The binder covered a patch of a DUF2634 domain-containing protein from Bacillota, where an arginine-bearing helix lies beside loops rich in aromatic side chains. All structures and effects on binding described here were computed, and none was measured.

Target sequence: MADIFGVDIAQTDVQDWGTTSQGDLALVAGVDNLHQALERRWATPYGALFYAPDYGNTIFDMLSEPITPDWIERAIVAARSCILADPRVADVQVTVTPFPEKRIVHFLNKWVAVDGSSGQFTGQVTVGV

Starting minibinder, 66 residues: SDKKAELNALLFKDYFNTLPSEERKKLVKEHWDKYKEEFKKFEDNPEIKKLFEEMEKLAKEVKAEN

Predicted structure:
């Protein structure tokens, strides 16, 4: 998934998935299921799912632009909008840290669900300008 | 690759789980016949197995309503 979109998120996603080989995974808490769902949603380009055209992250439409302070603010909005679109999510705080010399932008996404549970995950994108 | 196909099934599960009952039935009506063999390939993944079983149940309900 991530390789076809030019982003480095697939390694994190693969690691999270590598732990699902056990039969007891049917007993995984709802928090763990939501965590994985939000991480996958964040890593999915907006509109990539034909059955769900409003699903995904708009950050992938911004990867050809220069990293400016305005870009950073829009990146925060993109990640927040993506994660808040899940009806189970009550709030999210996004921290965006640019590394322009490496052409990498790092995201730290801290979310709170409507039932009061919470979690966080990281992601990064490569910017091609 | 098989990883990409399994990821796509998990993405569908994630979206499906956010929908109310009538929207779930609509997706099953539109897509089940096309995708049932693909989901069945990944039944070793318990999340996908659970999705497959839920969709199969709904597919039977949709047929009964016609």
């Amino acid at each position: 998934m991530a390789d076809i979109f030019g982003v480095d998120i697939a390694q994190t996603d693969v690691q999270d998935w590598g732990t699902t080989s056990q039969g007891d995974l049917a007993l995984v808490a709802g928090v763990d299921n939501l965590h994985q769902a939000l991480e996958r949603r964040w890593a999915t380009p907006y509109g990539a799912l034909f059955y769900a055209p409003d699903y995904g992250n708009t950050i992938f439409d911004m990867l050809s632009e220069p990293i400016t302070p305005d870009w950073i603010e829009r990146a925060i909005v993109a990640a927040r909008s993506c994660i808040l679109a899940d009806p189970r999510v009550a709030d999210v705080q996004v921290t965006v840290t640019p590394f322009p010399e490496k052409r990498i932008v790092h995201f730290l996404n801290k979310w709170v669900a409507v039932d009061g549970s919470s979690g966080q995950f990281t992601g990064q994108v490569t910017v091609g300008v | 690759s098989d990883k990409k196909a399994e990821l796509n099934a998990l993405l569908f599960k994630d979206y499906f789980n956010t929908l109310p009952s009538e929207e779930r039935k609509k997706l099953v009506k539109e897509h089940w016949d096309k995708y049932k063999e693909e989901f069945k390939k990944f039944e070793d993944n318990p999340e996908i197995k659970k999705l497959f079983e839920e969709m199969e149940k709904l597919a039977k309900e949709v047929k009964a309503e016609n």

The binder's first helix made most of the starting interface. Its L10 and L11 lay against target R40, with L11 also reaching target L49. Binder D14 formed a salt bridge to R40, as did E47 from helix 3. Binder F12 and Y15 met target Y51, binder K13 hydrogen-bonded to target N33, and binder T18 rested on target P87. Each candidate was built on the best design so far, called the template.

L7M+L11E+Y15R was computed to be strongly unfavorable. In the template, L7 grazed target R40, L11 sat against target R40 and L49, and Y15 covered target Y51 and A52. The candidate could not be placed reliably. Putting charges at two packing positions was a plausible cause, though the replacements were not separated.

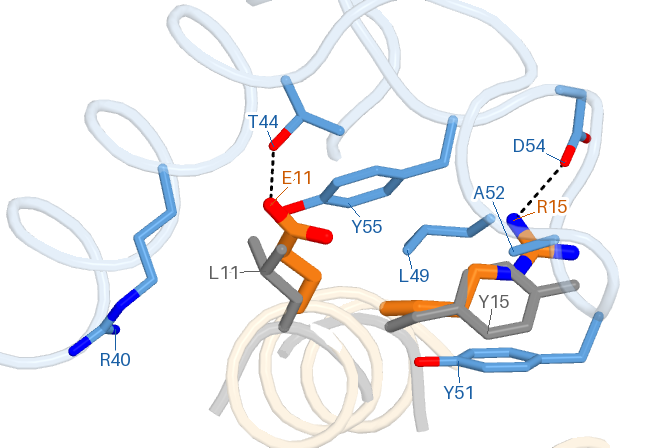
Binder replacements L11E and Y15R near target R40, L49 and Y51, with old side chains gray, new ones orange and target residues blue. In every panel, a dashed line is a polar contact in that particular model; the text counts only contacts that most of the models share.

D14G, in helix 1, was also computed to be strongly unfavorable. The aspartate had touched target A37 and paired with target R40, and without it no dependable binding arrangement emerged. Glycine removes the charge and tends to destabilize helices, so either effect may have mattered.

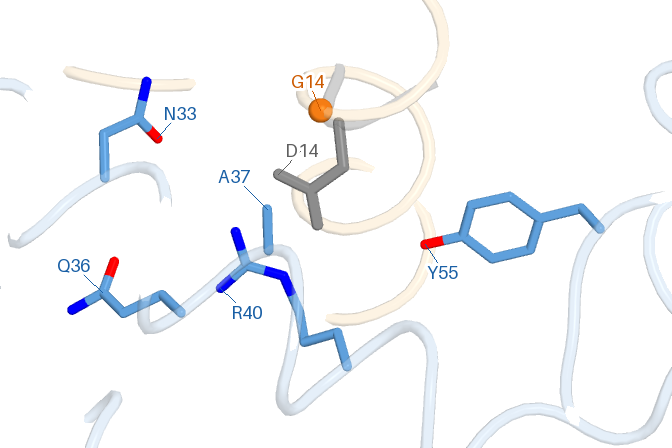
D14G overlaid on the template's pose, near target N33, A37 and R40.

For L7W+L10W+D14Q, the computed effect was very unfavorable. All three original residues had bordered target R40, and the candidate's placement was uncertain. Two bulky indoles may have crowded the arginine, while neutral glutamine could not reproduce the salt bridge.

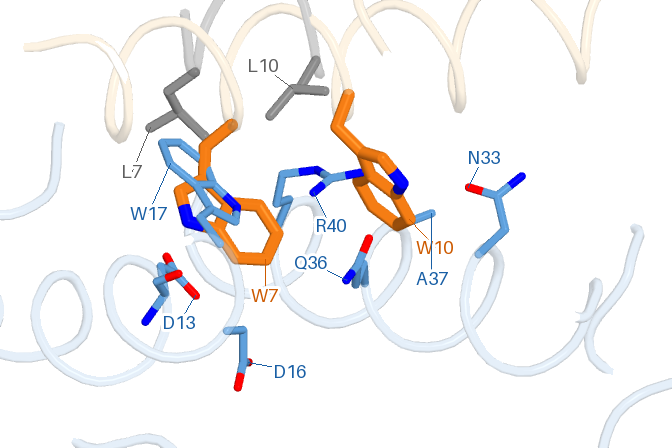
L7W and L10W overlaid on the template's pose, near target W17, A37 and R40.

F12M was computed to be strongly favorable and became the template. Like phenylalanine, the methionine in helix 1 lay against target Y51 and made a backbone hydrogen bond to it. The binder shifted, however, bringing its helix 2 residues L27 and H31 onto Y51. The slimmer, flexible side chain probably let both helices gather around that ring.

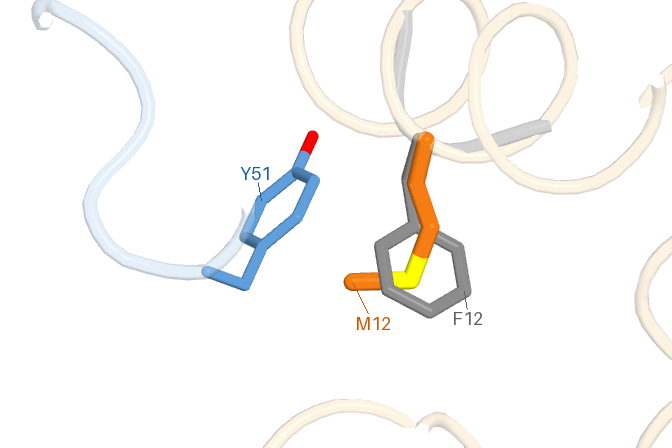
F12M beside target Y51.

H31L, in helix 2, was computed to be about neutral and was not kept. Leucine covered target F50 and Y51 as histidine had. As the binder moved, its K4 and A5 gained contacts near the target's N-terminus, including a salt bridge from K4 to target D8, while binder K13 left target N33 and binder L27 left Y51. These changes may have offset one another.

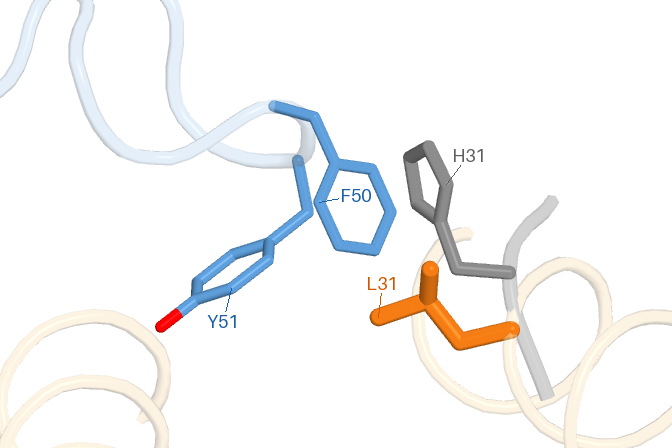
H31L near target F50 and Y51, with the template overlaid on the new pose.

L7Y+L11I+N17S came out as unfavorable in the computation. Binder position 7 still met target R40, and position 17 stayed marginal. Isoleucine 11 retained target R40 and Y55 but lost target L49, suggesting that its branching fitted less well than leucine's, although the other replacements could have contributed.

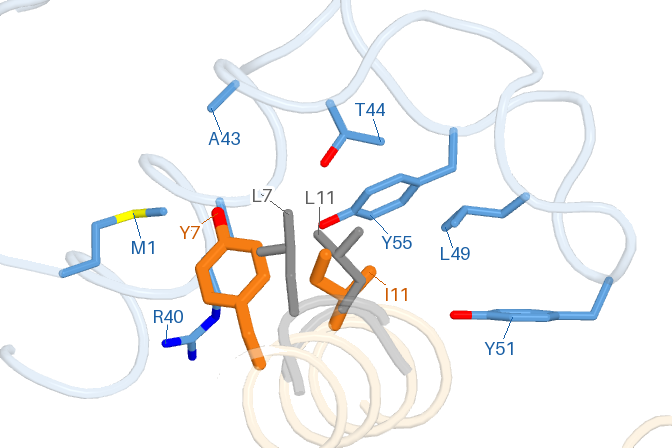
L11I and L7Y near target R40, L49 and Y55.

Y35I made essentially no computed difference, and the template stayed. Isoleucine kept this helix 2 position against target F50, and binder K34 joined it there, while binder K13 and L27 lost target N33 and Y51, respectively. An aromatic ring seemed dispensable for covering F50 from here.

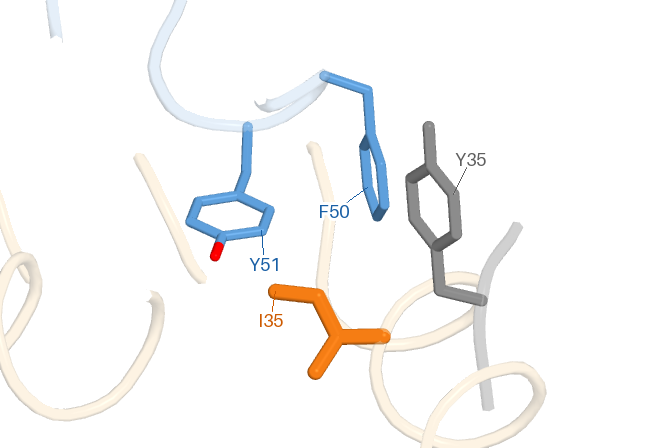
Y35I beside target F50 and Y51.

L7Y+K13Y+T18H was computed to be highly unfavorable. Binder L7 had leaned on target R40, K13 had hydrogen-bonded to target N33, and T18 had touched target P87. Three new rings along helix 1 may have been hard to accommodate, but there was no trustworthy placement to show this.

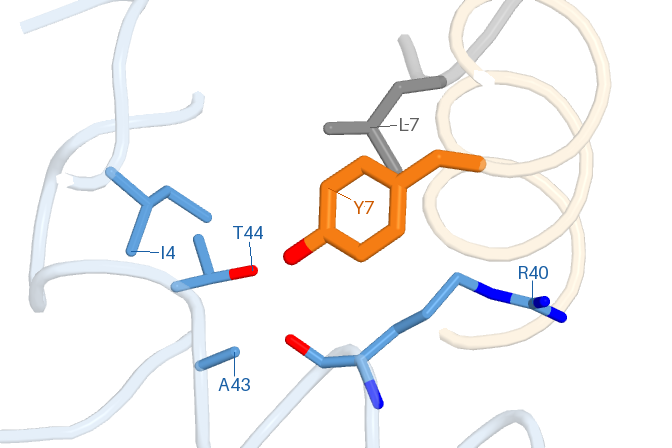
L7Y overlaid on the template's pose, near target I4, R40 and T44.

H31Y+Y35F+K49R was computed to be favorable and joined M12 in the template. Binder Y31 kept contact with target F50 and Y51, and F35 reached both, where tyrosine had met only F50. Binder position 49, in helix 3, had no lasting contact before or after. Closer aromatic packing was a reasonable explanation, but no single replacement could be credited.

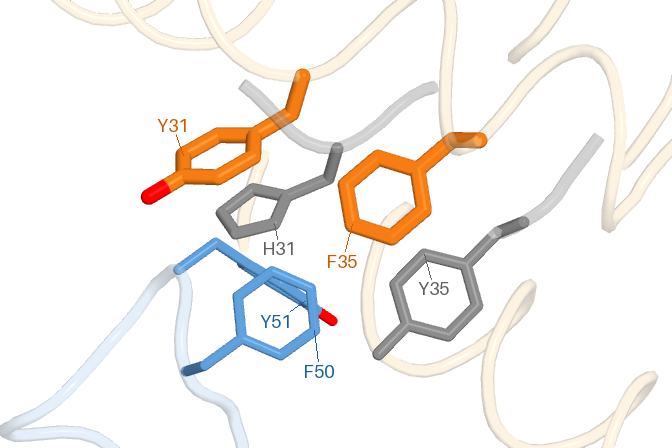
H31Y and Y35F beside target F50 and Y51.

The computed result for L7D+L11R+L27R was strongly unfavorable. Binder R11 gained a hydrogen bond to target T44 but lost target Y55, and R27 traded packing on target Y51 for a salt bridge to target D54. Binder D7 only brushed target R40, and binder Y31 and F35 each lost an aromatic partner. The new polar contacts apparently did not repay the lost packing.

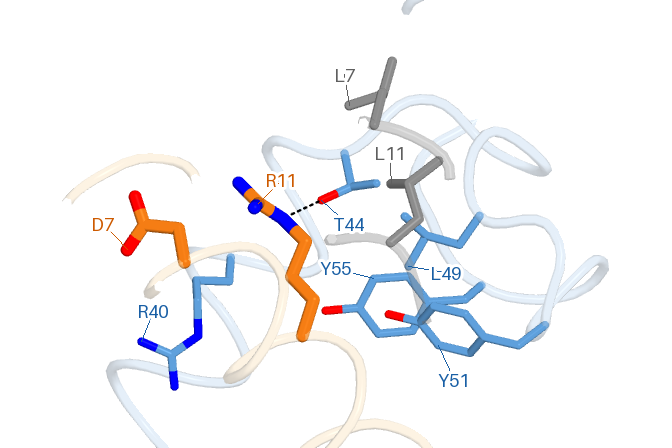
L11R and L7D near target R40, T44 and L49, with the template overlaid on the new pose.

N8L, in helix 1, was computed to be unfavorable. Asparagine had scarcely reached target Y51, whereas the leucine residue made a backbone hydrogen bond to it. The accompanying shift took binder L27 off that tyrosine, which may have contributed, although neutral candidates had lost the same contact.

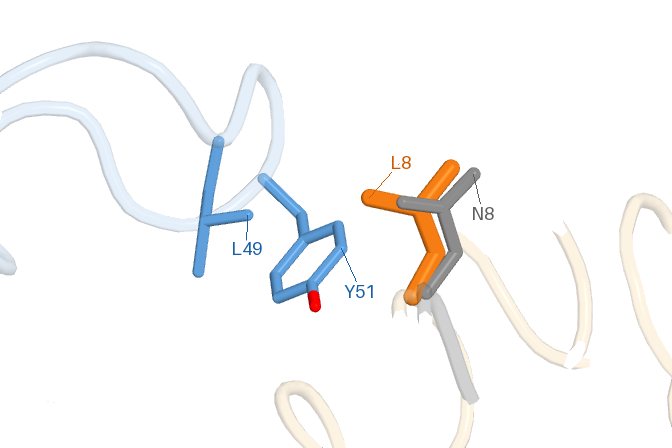
N8L near target L49 and Y51, with the template overlaid on the new pose.

K13A+Y15H+K34M gave a very unfavorable computed result. Alanine removed a positive charge near target R40, and M34 reached target F50. Binder H15 hydrogen-bonded to target Y51 and exchanged target A52 for L49. Though these looked like reasonable local changes, the binder sat in a different orientation, and individual contacts did not explain the loss.

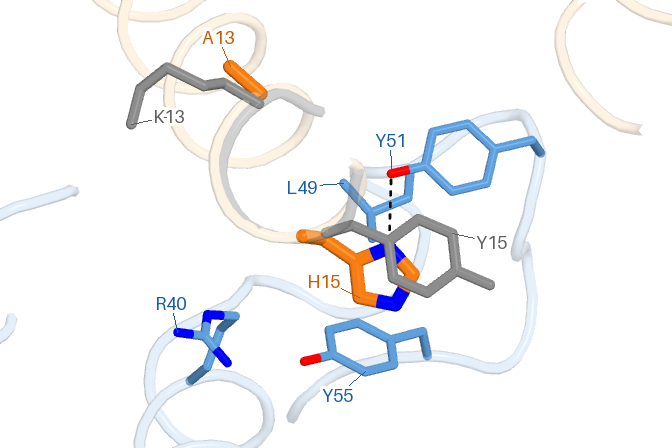
Y15H and K13A near target R40, L49 and Y51, with the template overlaid on the new pose.

K13Q+D14R+Y15G was computed to be strongly unfavorable. No reliable complex was predicted. Arginine put a like charge where binder D14 had paired with target R40, and glycine removed the ring that had covered target Y51, A52 and Y55. Either could have outweighed any relief from neutralizing binder K13.

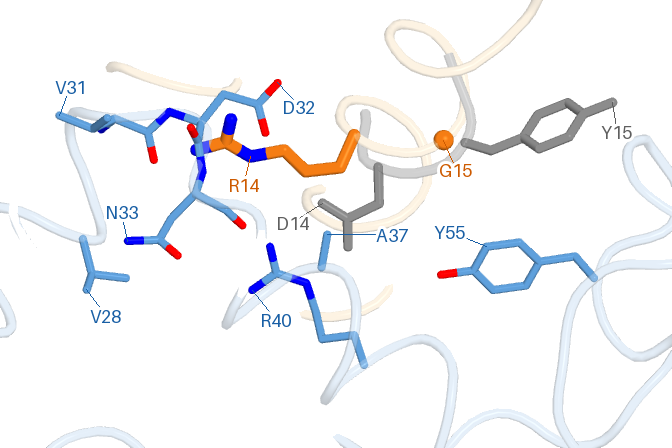
D14R and Y15G overlaid on the template's pose, near target A37, R40 and Y55.

On its own, L11N was computed to be unfavorable. Leucine had spanned target R40, L49 and Y55, while asparagine held only L49. This supported a preference for a well-fitted hydrophobic side chain, consistent with the earlier candidates carrying glutamate, isoleucine or arginine here.

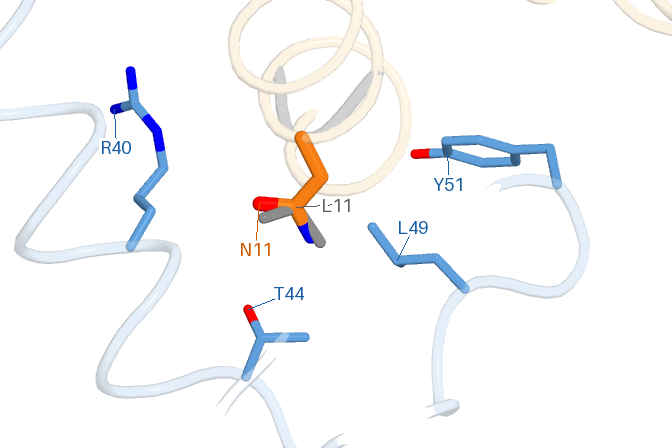
L11N near target R40, T44 and L49, with the template overlaid on the new pose.

With N17R, predicted binding was about unchanged, and the replacement was not carried forward. Arginine formed a salt bridge to target D32 from a helix 1 position that had lacked a stable partner. Ion pairs at an interface's edge often add little because water competes for both charges.

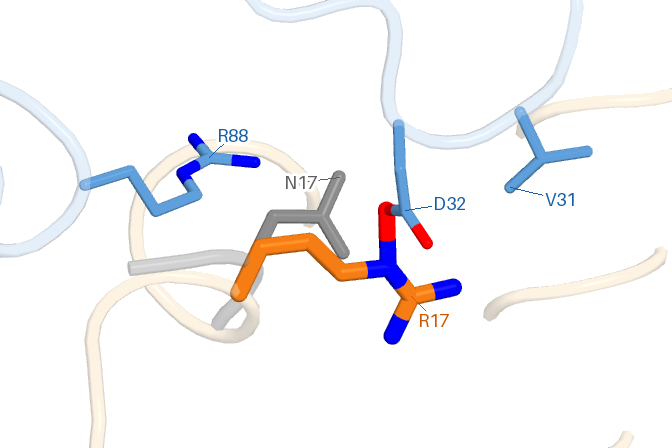
N17R near target V31, D32 and R88.

E6R+F39L+N66Q was computed to be favorable and became the template. These binder positions, in helix 1, helix 2 and the C-terminal tail, had no persistent target contact before or after. The binder shifted and its F35 lost target F50, so the contacts left the gain unexplained.

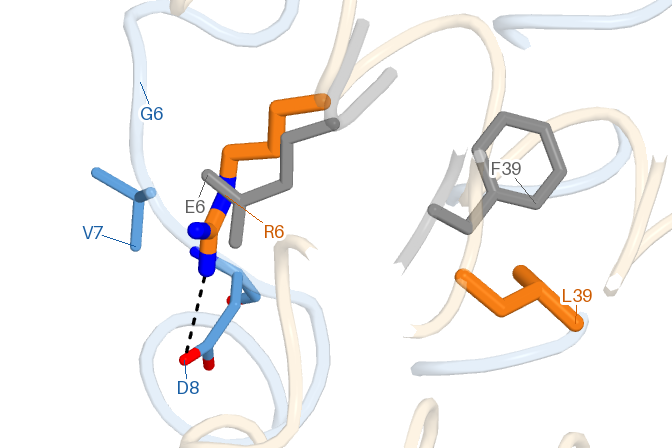
E6R and F39L with target G6, V7 and D8, and the template overlaid on the new pose.

A5Q+Y15H+L27F was strongly unfavorable by computation. Binder Q5 stayed clear of the target and F27 remained on target Y51, while H15 kept target Y51 and A52 but lost Y55. New contacts from binder K3 and R6 around target D16 evidently did not compensate.

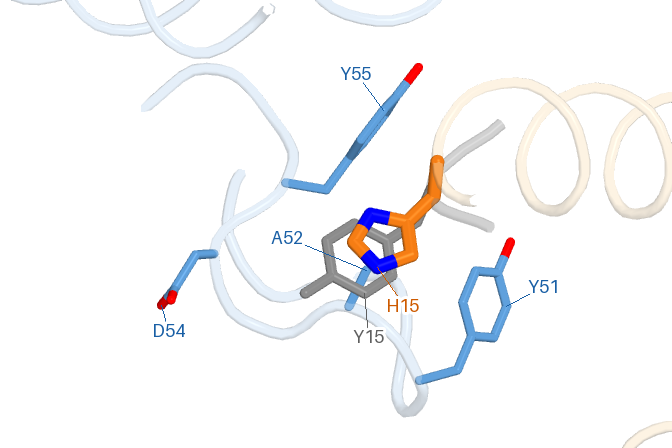
Y15H near target Y51, A52 and Y55.

Y15H alone was computed to be unfavorable. Histidine still touched target Y51, A52 and Y55, but its smaller, more polar ring probably covered them less well. In the shifted binder, D14 gained target Y55 and F35 replaced K34 on target F50. The milder loss suggested that A5Q, L27F or both had added to the preceding candidate's penalty.

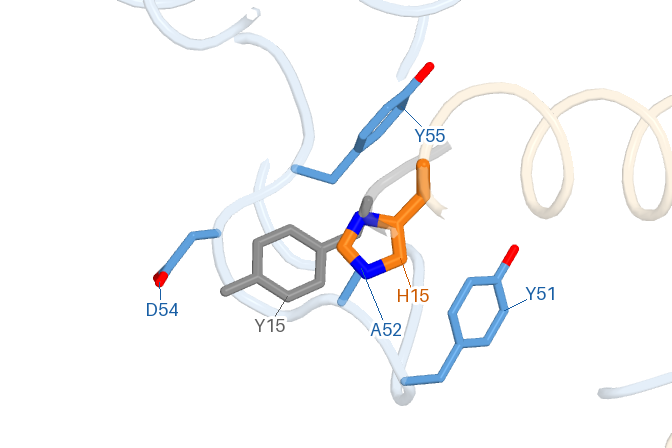
Y15H with target Y51, A52, D54 and Y55.

The best design carried E6R+F12M+H31Y+Y35F+F39L+K49R+N66Q. Its interface was confidently predicted and was computed to be far more favorable than the starting one.

Final sequence: SDKKARLNALLMKDYFNTLPSEERKKLVKEYWDKFKEELKKFEDNPEIRKLFEEMEKLAKEVKAEQ

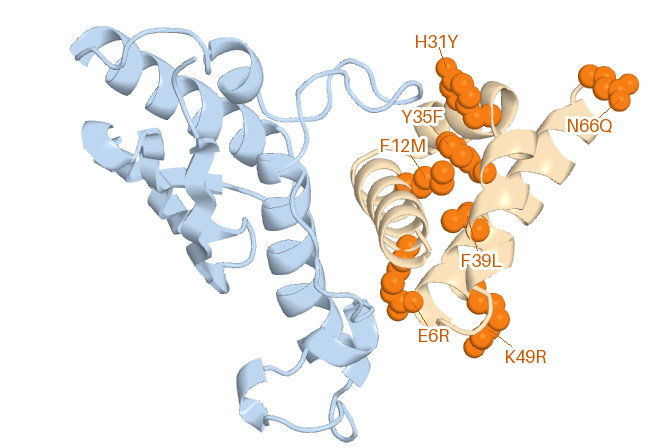
The whole final complex, with the target pale blue, the binder pale orange and side chains that differ from the start as orange spheres.

The predictions favored a binder that engaged both target R40 and the loop bearing target L49, F50, Y51 and Y55. On binder helix 1, that meant leucine at 11 to span the two regions, aspartate at 14 to pair with the arginine, tyrosine at 15 to cover the loop, and methionine at 12, the only single replacement with a large computed gain. Binder L7, L10 and T18 flanked these positions but were changed only in combinations. On helix 2, binder L27, Y31 and F35 gathered around target Y51, with Y31 and K34 covering target F50. Aliphatic side chains at 31 and 35 had also been tolerated.

The predictions disfavored removing the acid at binder position 14, making 11 polar or charged, shrinking the ring at 15, and placing leucine at 8. Candidates with several new bulky rings along helix 1 also fared poorly, and extra salt bridges or hydrogen bonds did not by themselves improve predicted binding.